The target is an MmcQ/YjbR family DNA-binding protein.

Target sequence: MKNRKEVIDYCMTFKDVYEDYPFHDENWTIMRCKDNKKIFACIFLRGDDIWVNIKASPEWIDFWRNAWSSVIPAYHMNKNHWNSLILNGVIPEQDIKRMIAESYDLVKPKGKQKSKRVTENR

Starting binder: QVSRESRDVLIALVIAKEDEDEDISAEALVRIAYSIMRIIEEGGREMTPDELRALFNELVERVKAAQ

Predicted starting complex, target first:
Amino acid sequence: MKNRKEVIDYCMTFKDVYEDYPFHDENWTIMRCKDNKKIFACIFLRGDDIWVNIKASPEWIDFWRNAWSSVIPAYHMNKNHWNSLILNGVIPEQDIKRMIAESYDLVKPKGKQKSKRVTENR
Amino acid sequence: QVSRESRDVLIALVIAKEDEDEDISAEALVRIAYSIMRIIEEGGREMTPDELRALFNELVERVKAAQ
Repeated sequence: MKNRKEVIDYCMTFKDVYEDYPFHDENWTIMRCKDNKKIFACIFLRGDDIWVNIKASPEWIDFWRNAWSSVIPAYHMNKNHWNSLILNGVIPEQDIKRMIAESYDLVKPKGKQKSKRVTENR
Repeated sequence: QVSRESRDVLIALVIAKEDEDEDISAEALVRIAYSIMRIIEEGGREMTPDELRALFNELVERVKAAQ
């Protein structure tokens, strides 16, 4: 997995997500959850490589940085919560997918354990 | 004209701040970024990533204080 389209296509397999383009900028694709509008992936070209910023839990953030040289503290995001994935062939595709899925899982709406209220239908 | 690098840094700062701080709207963050771009264009000089971050954070705090 090396190009923008492959990353977007994988992100779009998750439930209720959409692409957002801040400033109408062609270089940045922001993947968001529809219900809460929270960001789970930022896809951008830097130099010759596609970069993906993803959120990681405190228990996994350092594991991934130690596992792959192309997983680094995030480009201009909170380095305590975000990693950058440099898609240059170093990170195996299955681990790229796993890190994106973990980010989605952290960000997606949570309501099952905390709420007994019926969500609004329509 | 604002460089590609400066634009990328500002976009990243807007995204990061939106994610971190629920007390400021995405619309306000975008307006702050456009204001900085205008300062760069009118001043005729680029800013370093550290200068961009510092000015961005200062303007965020000013906007929040005015709310």

Every verdict on binding here comes from scoring the interface of a predicted structure, so structures and outcomes alike are computed rather than measured.

What happens with glutamate in place of the binder's Arg53?

Prediction: The mutant ranks about level with the parent sequence, the best design so far, which is replaced only when a mutant outranks it. Arg53, on helix 3, hydrogen-bonds to target His76, whereas glutamate makes no lasting contact. That bond appears dispensable in this setting.

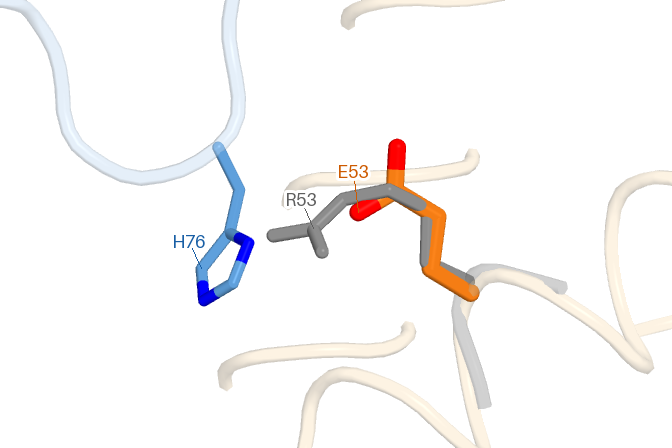
Glutamate in place of Arg53 near target His76, with the old side chain gray, the new one orange and target residues blue. Here and below, any dashes link polar atoms that lie close in one sampled model; the text goes by what most predictions agree on, which may be fewer bonds.

And leucine in place of Pro49, on the same helix?

Prediction: The effect is neutral. Proline only grazes target His76 and leucine rests against it, but the closer contact brings no evident gain.

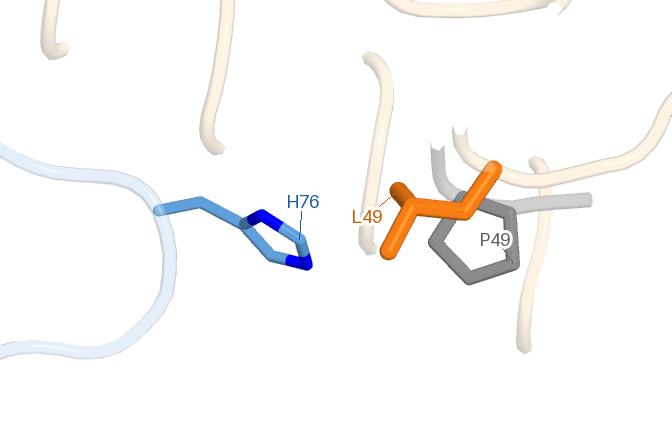
Leucine in place of Pro49, beside target His76.

What does isoleucine in place of Asp8, on helix 1, do?

Prediction: It scores below the parent sequence. Aspartate, although near the like charge of target Asp25, hydrogen-bonds to target Asn27 and Trp28. Isoleucine's side chain cannot, and instead meets target Phe44, Arg46 and Tyr75. Binder Arg4 and Ile11 also lose hold of Asp25, so the new packing probably fails to repay the losses.

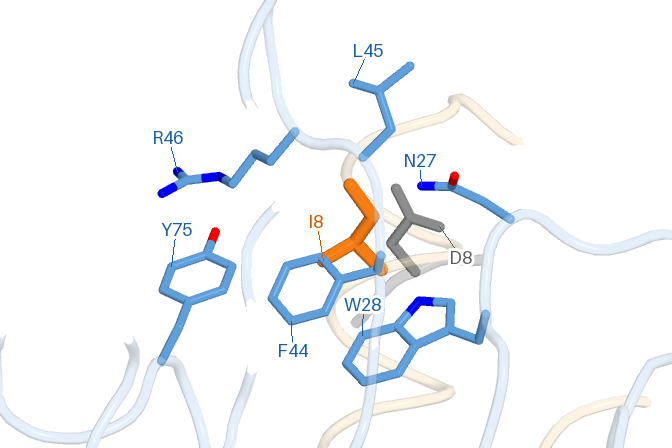
Isoleucine in place of Asp8, with target Asn27, Trp28, Phe44, Arg46 and Tyr75.

How about valine in place of Ile15, with arginine in place of Glu20?

Prediction: This pair of helix 1 changes ranks worse. The shorter valine keeps target Ile30, Ile39 and Met77 but no longer reaches Trp28 or Cys42. Arginine only brushes target Asn78, where glutamate sits snugly. Either loss could be responsible.

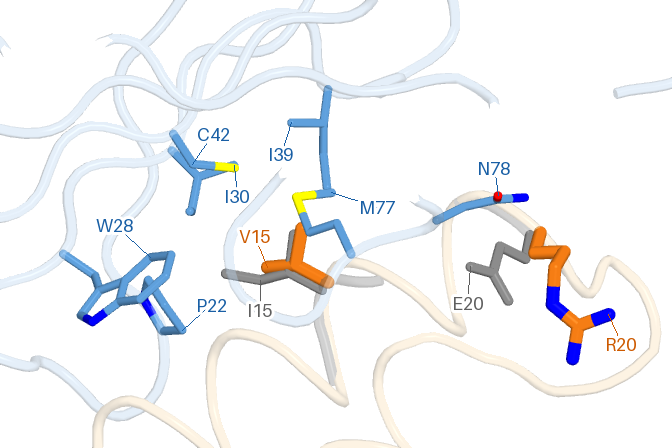
Valine in place of Ile15 and arginine in place of Glu20, with target Trp28, Ile30, Cys42, Met77 and Asn78.

What follows from methionine in place of Ala33, on helix 2?

Prediction: The effect is positive, and this mutant becomes the parent sequence. Both side chains touch target Phe23, but the long, flexible methionine plausibly covers the ring more fully. Binder Ile15 also gains contact with Phe23, while binder Tyr34 gives it up.

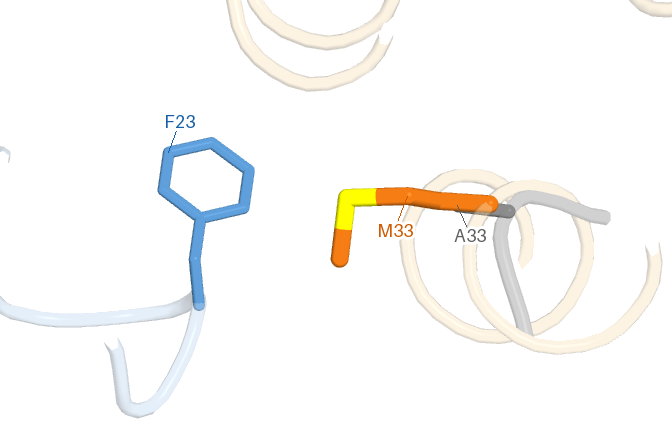
Methionine in place of Ala33, beside target Phe23.

How does phenylalanine in place of Ile15 fare?

Prediction: By the model, the mutant is less likely to bind. The ring picks up target Pro22 and Ile39 but loses Cys42 and Met77. This nonpolar patch seems to select for shape as well as hydrophobicity.

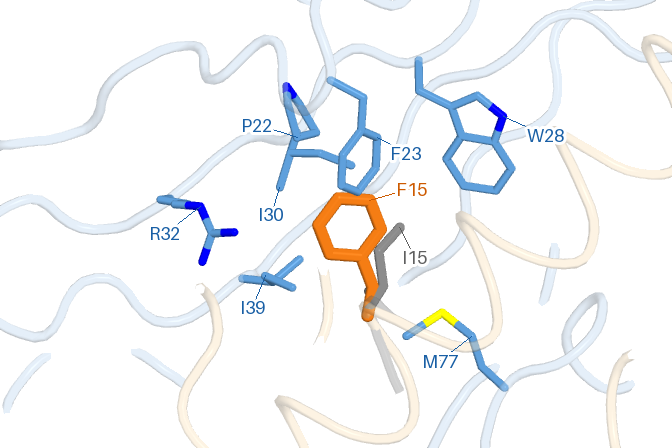
Phenylalanine in place of Ile15, among target Pro22, Phe23, Trp28, Ile30, Ile39 and Met77.

What about glycine in place of Asp8, with phenylalanine in place of Val14?

Prediction: The mutant scores below the parent sequence. Glycine forfeits the hydrogen bond to target Trp28 and may loosen helix 1. Phenylalanine contacts target Phe23 as valine does, but binder Ile11 and Ile15 lose that ring, and binder Arg4 loses its salt bridge to target Asp25. The blame cannot be divided between the changes.

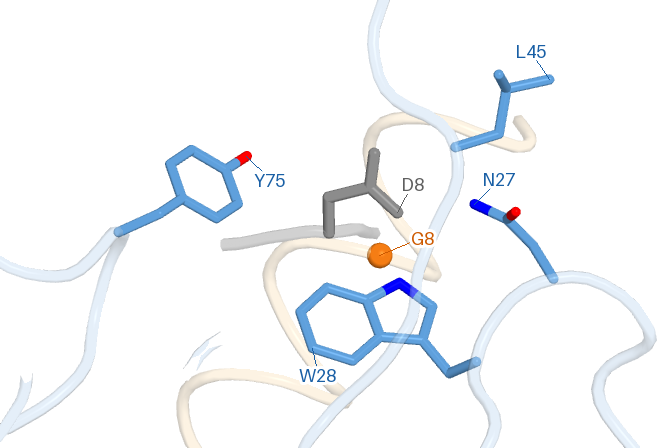
Glycine in place of Asp8, with target Asn27, Trp28, Leu45 and Tyr75.

Does asparagine in place of Glu20 matter?

Prediction: Its effect is negative. In the parent sequence, glutamate hydrogen-bonds to target Asn78. Asparagine, shorter and uncharged, hardly reaches that residue, suggesting that polarity alone is not enough here.

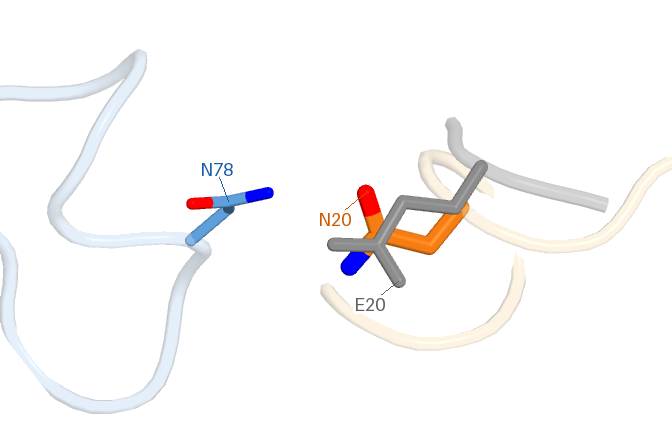
Asparagine in place of Glu20, near target Asn78.

What comes of glycine in place of Glu18, with asparagine in place of Asp19?

Prediction: The mutant ranks far worse. Glu18 forms a salt bridge with target Arg32, while Asp19 forms one with target Lys55 and hydrogen-bonds to target Trp82. The replacements keep none of these bonds. The acids on helix 1 likely matter because they complement this basic region.

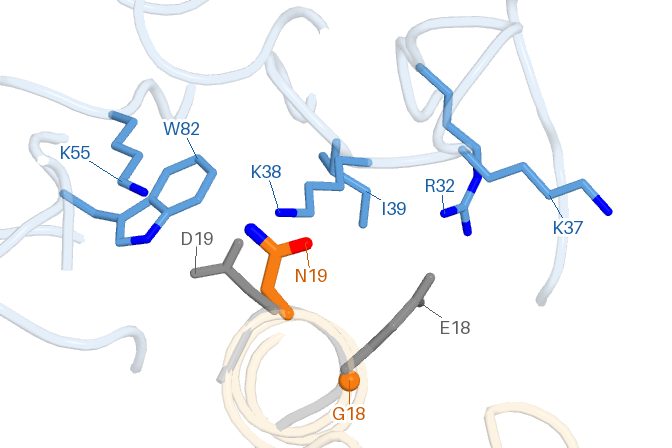
Glycine in place of Glu18 and asparagine in place of Asp19, with target Arg32, Lys55 and Trp82.

And glutamine in place of Glu18, alone?

Prediction: It scores below the parent sequence. Glutamine is nearly the same size but neutral, and the salt bridge to target Arg32 fades to a glancing contact. This points to the charge itself as the useful feature.

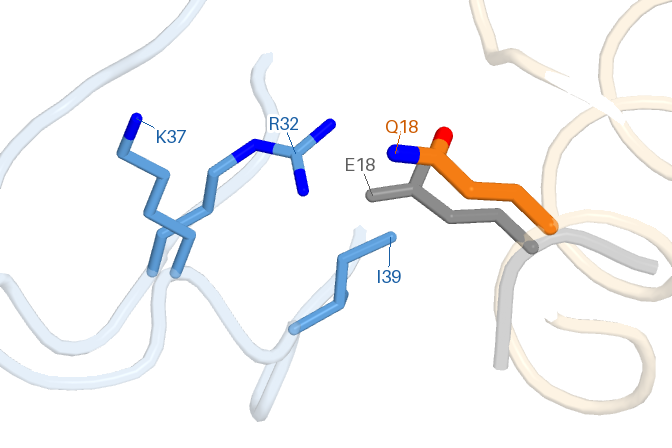
Glutamine in place of Glu18, with target Arg32, Lys37 and Ile39.

What if glycine in place of Asp8 comes with leucine in place of Val14?

Prediction: The model makes this mutant far less likely to bind. The hydrogen bond to target Trp28 disappears again, as does the bridge from binder Arg4 to target Asp25. Leucine leaves target Phe23 and merely skims Ile39, and binder Ile15 loses Phe23 too. Since both glycine mutants share a parent sequence, leucine seems to suit position 14 less than phenylalanine does in this background.

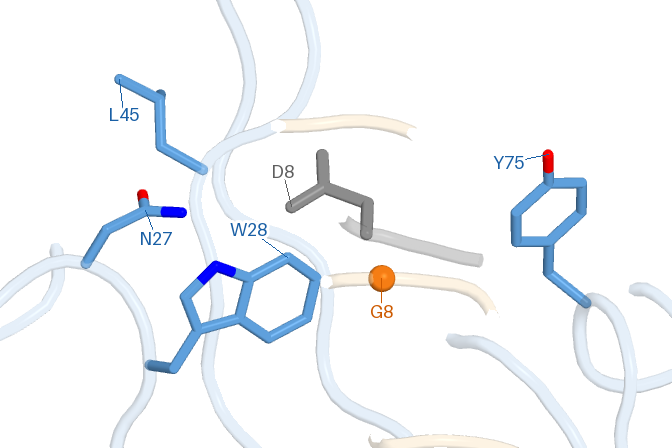
Glycine in place of Asp8, near target Asn27, Trp28, Leu45 and Tyr75.

Where does methionine in place of Ala12, with isoleucine in place of Leu13, land?

Prediction: It scores above the parent sequence, and both changes carry forward. Alanine, midway along helix 1, touches target Tyr75 and His76, whereas methionine spans Trp28, His76 and Met77. Position 13 stays at the fringe of His76 either way. Fuller packing by methionine is a plausible explanation, though neither change is tested alone.

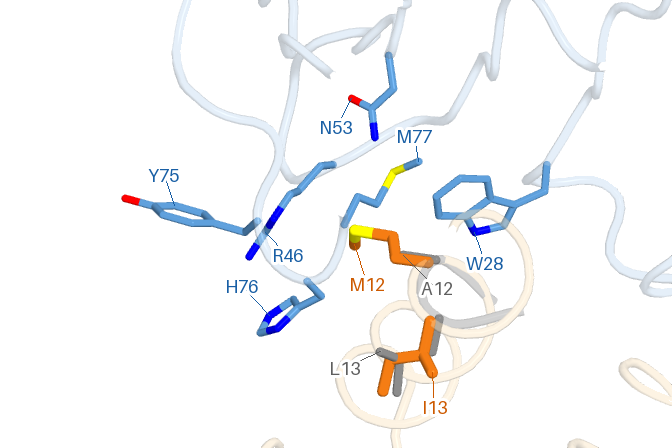
Methionine in place of Ala12 and isoleucine in place of Leu13, with target Trp28, Tyr75, His76 and Met77.

What do arginine in place of Ile13 and serine in place of Ala16 do together?

Prediction: The ranking is about the same, so neither is kept. Arginine hydrogen-bonds to the target backbone at His76, and serine does so at Asn78. Meanwhile, binder Asp19 loses its hydrogen bond to target Trp82, and binder Ile11 parts from target Asp25. Gains and losses may cancel.

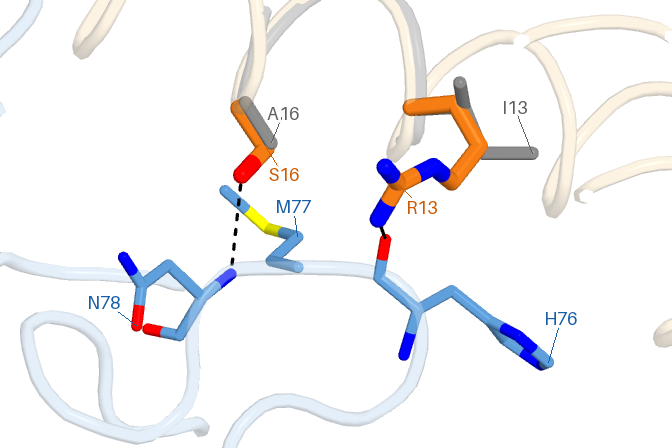
Arginine in place of Ile13 and serine in place of Ala16, with target His76, Met77 and Asn78.

How about leucine in place of Arg7, with alanine in place of Val30?

Prediction: The effect is strongly negative. Leucine cannot keep helix 1's salt bridge from position 7 to target Asp25, and alanine, on helix 2, falls short of target Phe23, which valine reaches. A charge pair and a nonpolar contact vanish together, so their separate costs are unknown.

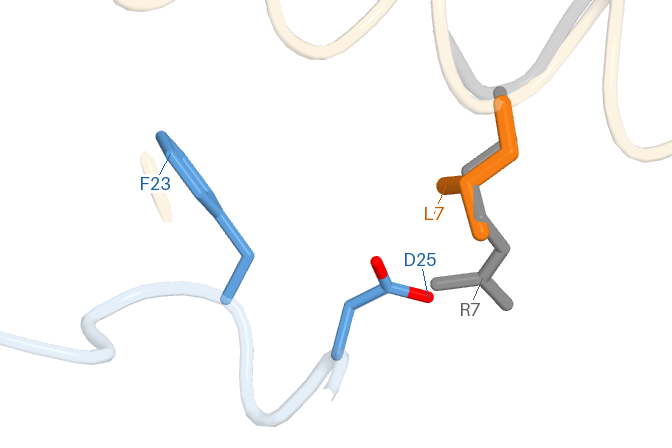
Leucine in place of Arg7, with target Phe23 and Asp25.

What does glutamate in place of Arg53 do in the present parent sequence?

Prediction: This time it ranks worse. Arginine here hydrogen-bonds to the backbone of target His76, and glutamate again finds no stable partner. A similar loss is tolerated in the starting binder, and the contacts do not clearly explain the difference. A change's value can depend on the sequence around it.

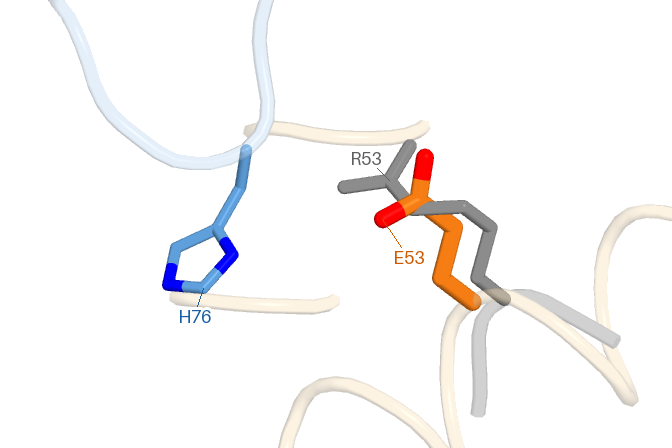
Glutamate in place of Arg53, near target His76.

What happens with glutamate in place of Tyr34, on helix 2?

Prediction: The mutant scores about level and is not kept. Tyrosine hydrogen-bonds to the backbone of target Phe23 and leans on target His24, while glutamate only grazes His24. Those contacts apparently contribute little.

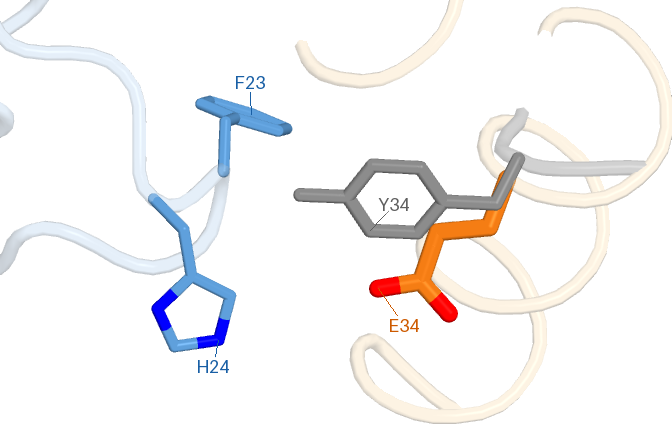
Glutamate in place of Tyr34, with target Phe23 and His24.

The best design carries methionine in place of Ala12, isoleucine in place of Leu13 and methionine in place of Ala33. It ranks far better than the starting binder, and its interface is predicted with confidence.

Final binder: QVSRESRDVLIMIVIAKEDEDEDISAEALVRIMYSIMRIIEEGGREMTPDELRALFNELVERVKAAQ

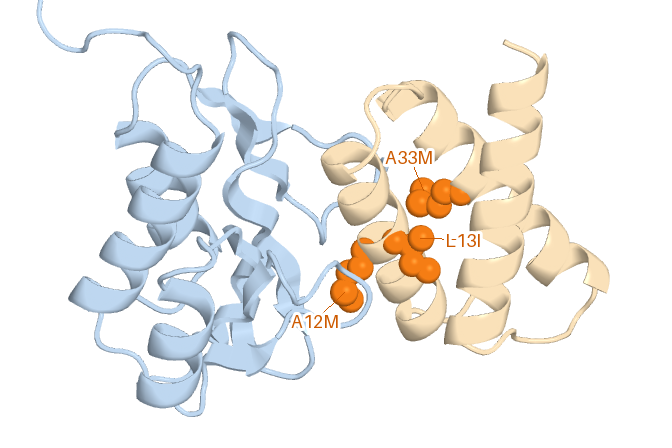
The final complex, with the target pale blue, the binder pale orange and the changed side chains Met12, Ile13 and Met33 as orange spheres.

So what does this target want from a binder? The predictions favor a nonpolar center on helix 1, supported by helix 2. Binder Ile11, Val14, Ile15, Val30 and Met33 surround target Phe23, with methionine preferred to alanine at position 33. Isoleucine at 15 also fits target Trp28, Ile30, Cys42 and Met77. Binder Met12, favored together with Ile13, reaches target Trp28, His76 and Met77.

Around that center, they favor matched charges and hydrogen bonds: arginines at binder positions 4 and 7 for target Asp25, aspartate at 8 for Trp28, acids at 18 and 19 for Arg32 and Lys55, glutamate at 20 for Asn78 and, in the final background, arginine at 53 for His76. Binder positions 34 and 49 look more tolerant. The predictions argue against neutralizing those acids or putting phenylalanine at 15 and, on the evidence of paired changes only, against shrinking Ile15 or Val30, enlarging Val14 or removing the charge of Arg7.